The target is the bacterial large ribosomal subunit protein bL21.

Target sequence: MYAVVKTGGKQYKVSVGEKLKVEQIPAELDSQIELTEVLMIADGESVKVGAPFIEGAKVTAKVVAHGRGEKVRIFKMRRRKHYQKRQGHRQNFTQIEIVAIA

Starting nanobody, numbered sequentially along the chain: QLQLQESGPGLVKPSETLSLTCTVSGGSGSPHYIIHGWIRQPPGKGLEWIGHIFNGEFPLYNPSLENRVTISVDTSKNQFSLKLSSVTAADTAVYYCARRDYYFYGGYIYEASYRGQGTLVTVSS

All structures and effects described here come from computational prediction, and none has been confirmed by experiment.

## Mutant 1: positions 52 and 60

The starting nanobody serves as the first template and receives two replacements in CDR2, H to M at position 52 and L to Y at position 60. H52 forms a hydrogen bond with target Y2, while L60 rests against target Y2 and G44.

Together they are expected to leave affinity about the same, and neither is kept. M52 trades the hydrogen bond for contact with target V47, and Y60 adds target A42 and a hydrogen bond to the G44 backbone. Binder I35, W49 and I109 lose some contact, so gains and losses may cancel.

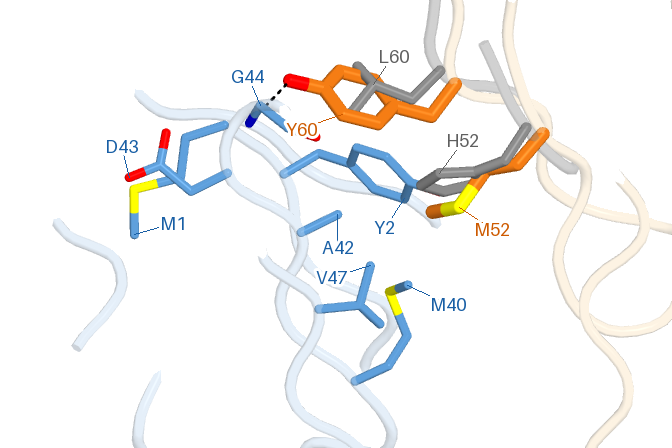
H to M at position 52 and L to Y at position 60 near target Y2, A42, G44 and V47, with old side chains gray, new ones orange and target residues blue. The close-ups each come from a single predicted structure, whose polar contacts are dashed; the description keeps to bonds found in a majority of the models.

## Mutant 2: position 54

The replacement is F to M at position 54 in CDR2, where the phenyl ring lies against target V4 and M40. It is expected to reduce affinity, so F54 stays. The mutant cannot be placed reliably on the target, which leaves its contacts unknown. A flexible chain may cover this hydrophobic patch less well than a flat ring.

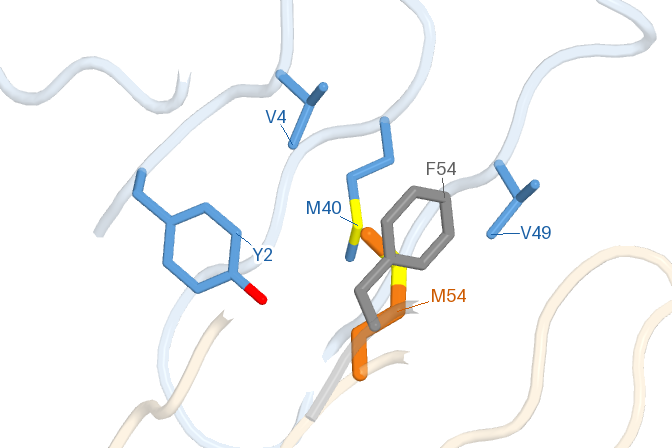
F to M at position 54, with target Y2, V4, M40 and V49.

## Mutant 3: position 35

In CDR1, I to G at position 35 removes a side chain that touches target V47. This is expected to reduce affinity sharply, and the template is unchanged. No dependable model of the complex emerges. Glycine presumably gives up the hydrophobic contact and may also loosen the nanobody's own backbone.

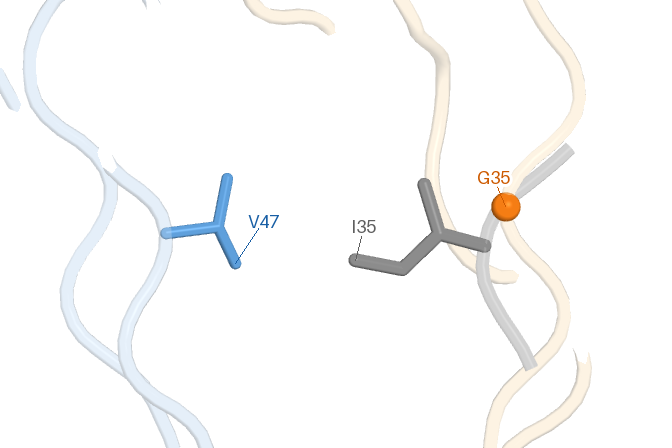
I to G at position 35, beside target V47.

## Mutant 4: position 102

Y to R at position 102 puts a positive charge in CDR3 in place of a ring that leans on target V49. A large reduction in affinity is expected, and the arginine is not kept. The binding arrangement is uncertain, but a charged group that prefers water is plausibly a poor partner for valine.

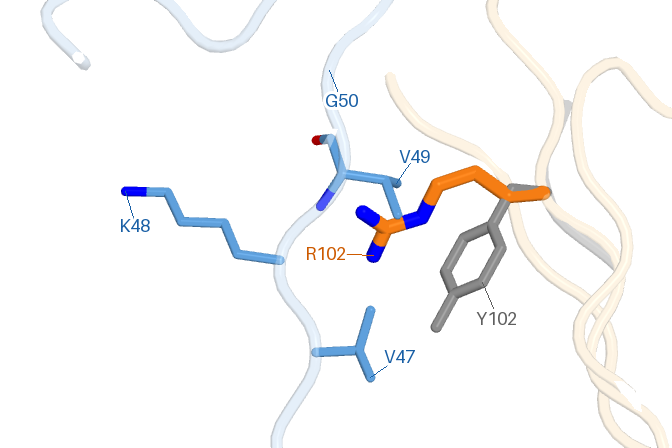
Y to R at position 102, overlaid on the template's pose, with target V47, K48, V49 and G50.

## Mutant 5: position 104

F to W at position 104 enlarges a CDR3 ring that sits against A51 and P52 in a target loop. The replacement is expected to enhance affinity greatly, and this mutant becomes the template.

W104 touches the same two residues, so new partners do not account for the gain. The broader indole probably covers them more fully, as aromatic faces fit well against proline rings.

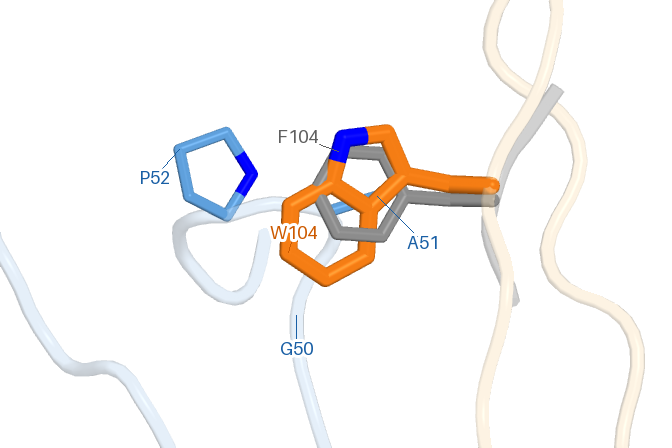
F to W at position 104, with target G50, A51 and P52.

## Mutant 6: positions 59 and 102

This mutant combines P to D at position 59 in CDR2 with Y to F at position 102 in CDR3. The backbone of P59 forms a hydrogen bond with target K13, and Y102 contacts target V49. The pair is expected to enhance affinity, and both replacements enter the template.

D59 retains the backbone bond and adds a salt bridge to K13. F102 still meets V49, and binder F58 gains side-chain contact with target Y2. Either the charge pair or the less polar ring could be responsible, since neither is tested alone.

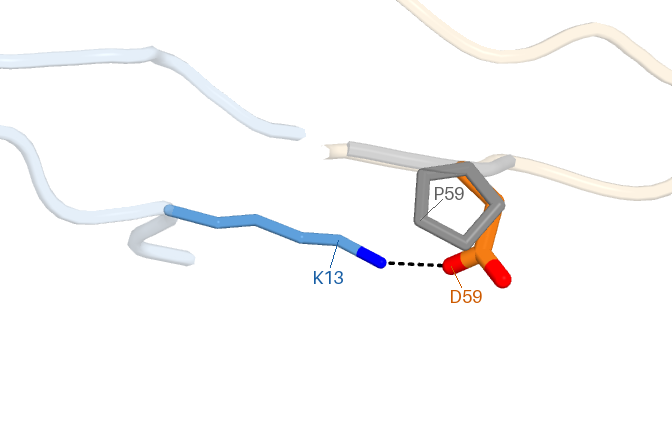
P to D at position 59, beside target K13.

## Mutant 7: position 60

L to D at position 60 places a second acid next to D59, removing a leucine that touches target Y2 and G44. An enhancement of affinity is expected, and D60 is carried forward.

D60 stays against Y2 and forms a salt bridge with target K13, while D59 loses its own. Binder F58 gives up its contacts with Y2, including a backbone hydrogen bond, and binder R100 gains a hydrogen bond to the backbone of target E45. Position 60 may be the better place from which to pair with the lysine, although the R100 bond could also contribute.

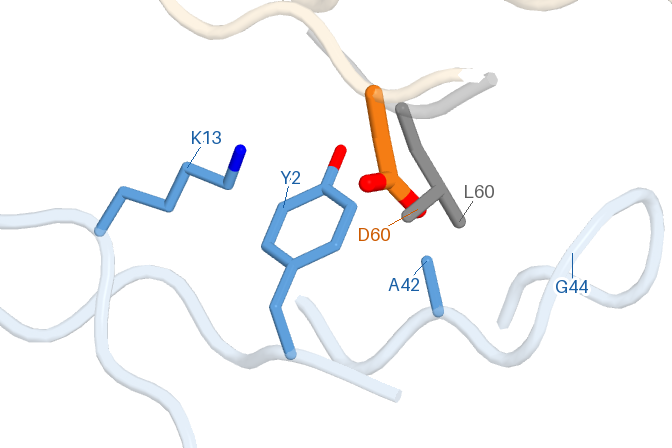
L to D at position 60, with target Y2, K13, A42 and G44.

## Mutant 8: position 58

F to I at position 58 exchanges a CDR2 ring for a branched aliphatic chain. In the template, that ring spans target V4, Q11, Y12 and K13. The exchange is expected to reduce affinity, so F58 remains. I58 keeps V4 and K13 and picks up target Y2, but loses Q11 and Y12. It seems too small to extend across these strand residues.

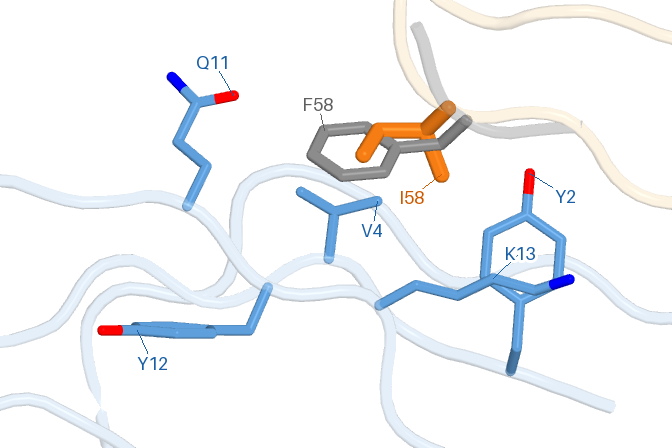
F to I at position 58, with target Y2, V4, Q11, Y12 and K13.

## Mutant 9: position 54

F to Y at position 54 adds a hydroxyl to the ring that contacts target V4 and M40. It is expected to reduce affinity strongly and is not retained.

Y54 keeps both partners, but binder Y33 shifts its side-chain contacts from target L39 and P52 toward G50. The hydroxyl may be costly to bury in a nonpolar site, or it may crowd Y33.

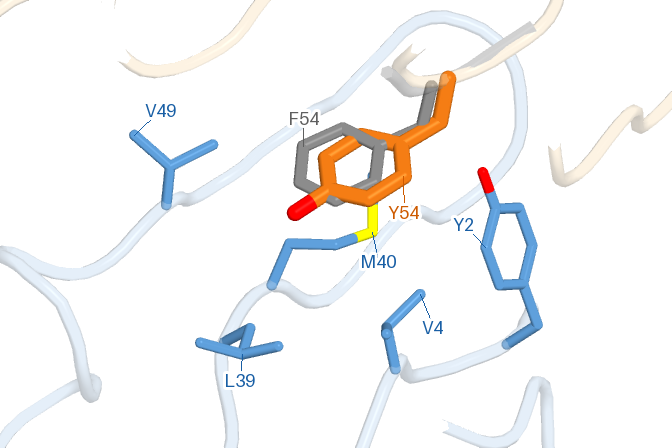
F to Y at position 54, with target Y2, V4, L39, M40 and V49.

## Mutant 10: position 57

E to Q at position 57 neutralizes a CDR2 residue that only grazes target Q11. Little change in affinity is expected, and the template keeps E57. The glutamine makes the same marginal contact, which suggests that the charge here matters little.

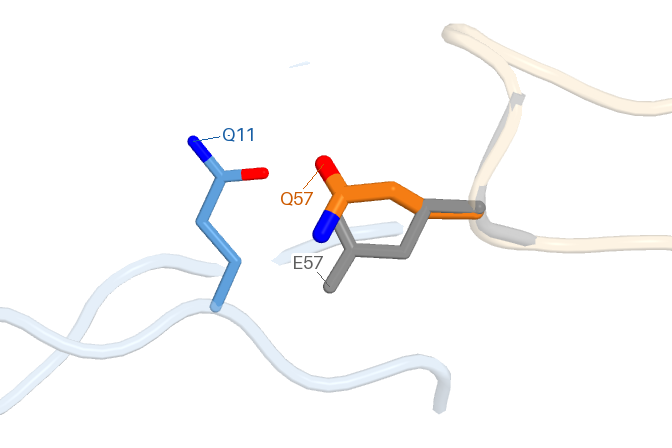
E to Q at position 57, near target Q11.

## Mutant 11: position 59

D to E at position 59 lengthens an acid whose backbone forms a hydrogen bond with target K13. Affinity is expected to hold steady, and D59 stays. E59 preserves the bond, and binder R100 gains contact with target V47. An interaction made through the main chain is probably insensitive to one extra methylene.

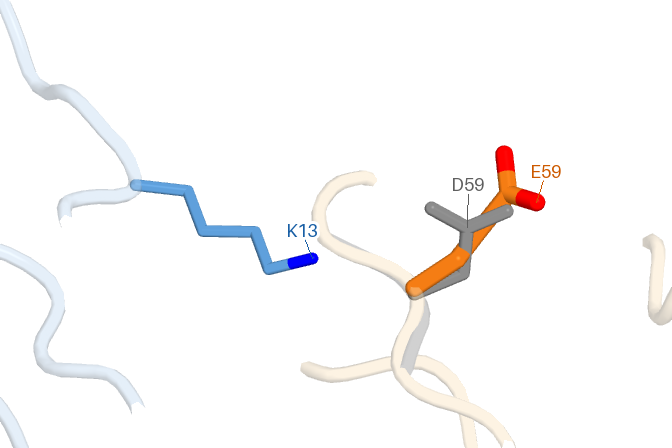
D to E at position 59, beside target K13.

## Mutant 12: position 100

R to P at position 100 alters the CDR3 residue that donates a hydrogen bond to the backbone of target E45. This is expected to reduce affinity severely, so R100 is retained.

P100 makes no lasting contact, and the nanobody shifts on the target. Binder W104 loses target P52, binder I109 leaves target V49 and G50 for V47, and binder H32 and Y33 gain target A51 and G50, respectively. Beyond removing a bond, proline restricts the backbone and may reshape CDR3.

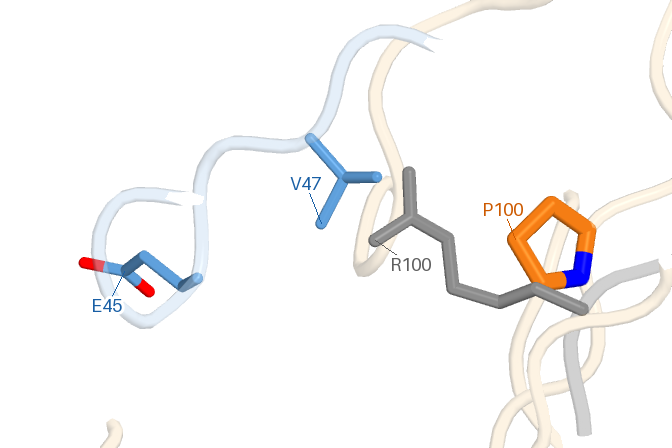
R to P at position 100, with target E45 and V47.

## Mutant 13: position 104

The replacement is W to M at position 104, where the template's indole now covers target G50, A51 and P52. A reduction in affinity is expected, and W104 stays. Methionine reaches only A51, and binder Y33 also loses its nonpolar contact with P52. Taken with the phenylalanine comparison, this suggests that the target loop favors a broad aromatic surface.

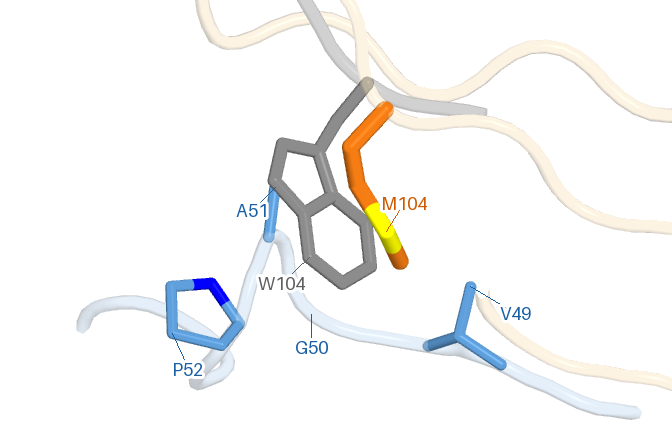
W to M at position 104, with target V49, G50, A51 and P52.

## Mutant 14: position 109

I to L at position 109 moves the branch point of a CDR3 side chain lying along target V49, G50 and A51. The mutant is expected to have much the same affinity as the template, which stands. L109 holds V49 and A51 but not G50, and binder R100 loses its bond to target E45. Either isomer appears to supply enough hydrophobic bulk.

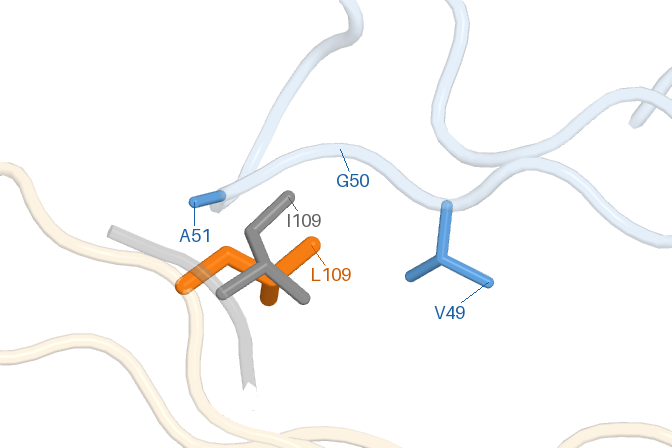
I to L at position 109, with target V49, G50 and A51.

## Mutant 15: position 60

D to I at position 60 substitutes a hydrocarbon for the acid that touches target Y2 and pairs with target K13. It is expected to reduce affinity, and D60 remains.

I60 keeps only the Y2 contact. Binder D59 recovers its salt bridge to K13, and binder R100 loses its bond to target E45. This largely reverses the changes of mutant 7 and supports the inference that an acid at position 59 cannot fully stand in for one at 60.

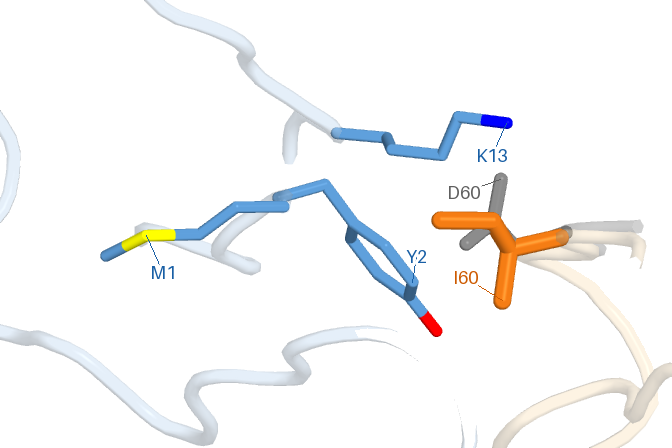
D to I at position 60, with target M1, Y2 and K13.

## Mutant 16: position 57

E to D at position 57 shortens the side chain that brushes target Q11. No appreciable effect on affinity is expected, and the template is unchanged. D57 has no persistent contact with the target. As with glutamine, the tolerance probably reflects a location at the rim of the interface.

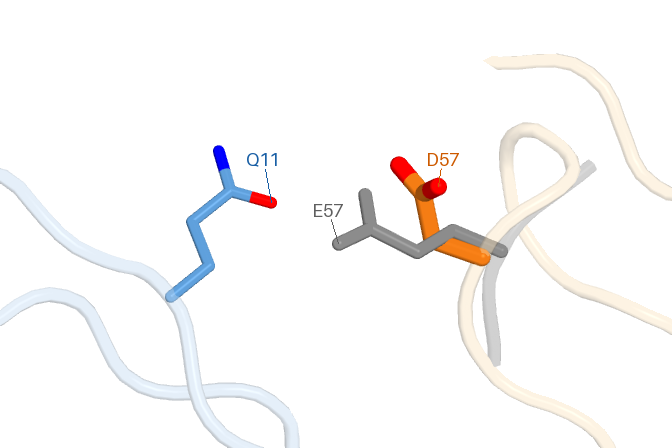
E to D at position 57, near target Q11.

## Mutant 17: positions 54 and 109

F to N at position 54 is paired with I to L at position 109. F54 contacts target V4 and M40, and I109 contacts target V49, G50 and A51. The combination is expected to reduce affinity greatly, and neither replacement is kept.

N54 loses V4, L109 loses G50, and binder Y33 leaves target L39 and P52 for M40, giving up its hydrogen bond to the P52 backbone. Because L109 alone makes little difference, the likely cause is the small, polar asparagine on a hydrophobic patch.

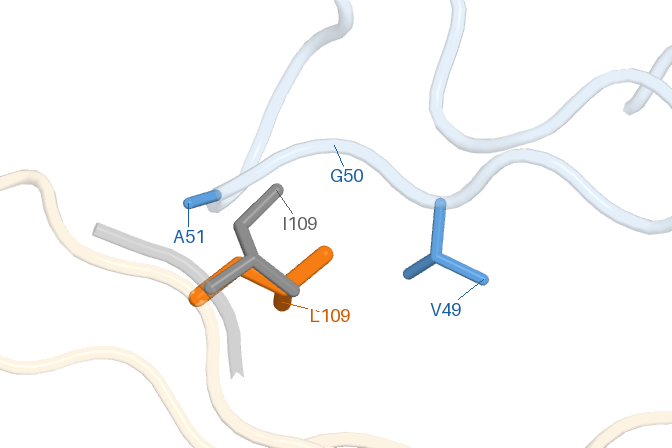
I to L at position 109, with target V49, G50 and A51.

## The resulting design and the target's preferences

The best design is mutant 7, which differs from the starting nanobody by D59, D60, F102 and W104. Together these replacements are expected to enhance affinity greatly, and the interface is modelled with confidence.

Final sequence: QLQLQESGPGLVKPSETLSLTCTVSGGSGSPHYIIHGWIRQPPGKGLEWIGHIFNGEFDDYNPSLENRVTISVDTSKNQFSLKLSSVTAADTAVYYCARRDFYWYGGYIYEASYRGQGTLVTVSS

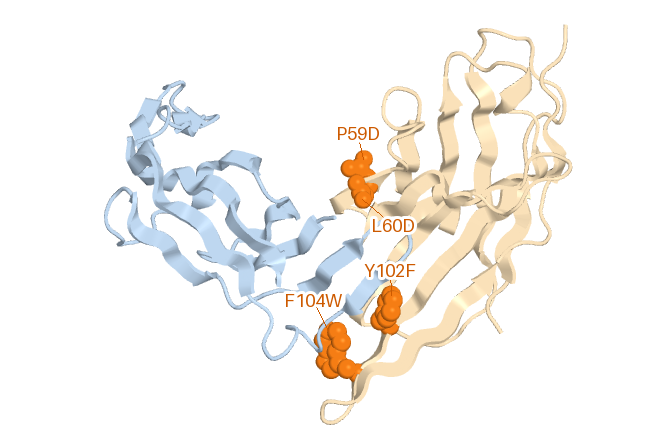
The whole final complex, with the target pale blue, the binder pale orange and the side chains that differ from the start as orange spheres.

The predictions favor nonpolar cover for the target stretch from V47 to P52. On the binder, this means tryptophan at position 104, an aromatic ring at 102, isoleucine or leucine at 109, and isoleucine at 35. Binder Y33 also contacts this stretch, and framework W49 meets target G44 and E45, although neither is varied.

Against the target strands, the predictions favor phenylalanine at binder position 54 for V4 and M40, and at 58 for V4 and Q11 through K13. Aspartate at 60 supplies the preferred partner for target K13. With it in place, position 59 accepts either acid, and the peripheral position 57 accepts E, Q or D.

The replacements to avoid, judged by their large predicted losses, are a polar group at 54 (even a tyrosine hydroxyl), glycine at 35, arginine at 102 and proline at 100. Exchanging the rings at 54, 58 or 104 for the nonaromatic hydrophobic chains tested is also expected to reduce affinity, which suggests that these sites need shape as well as hydrophobicity.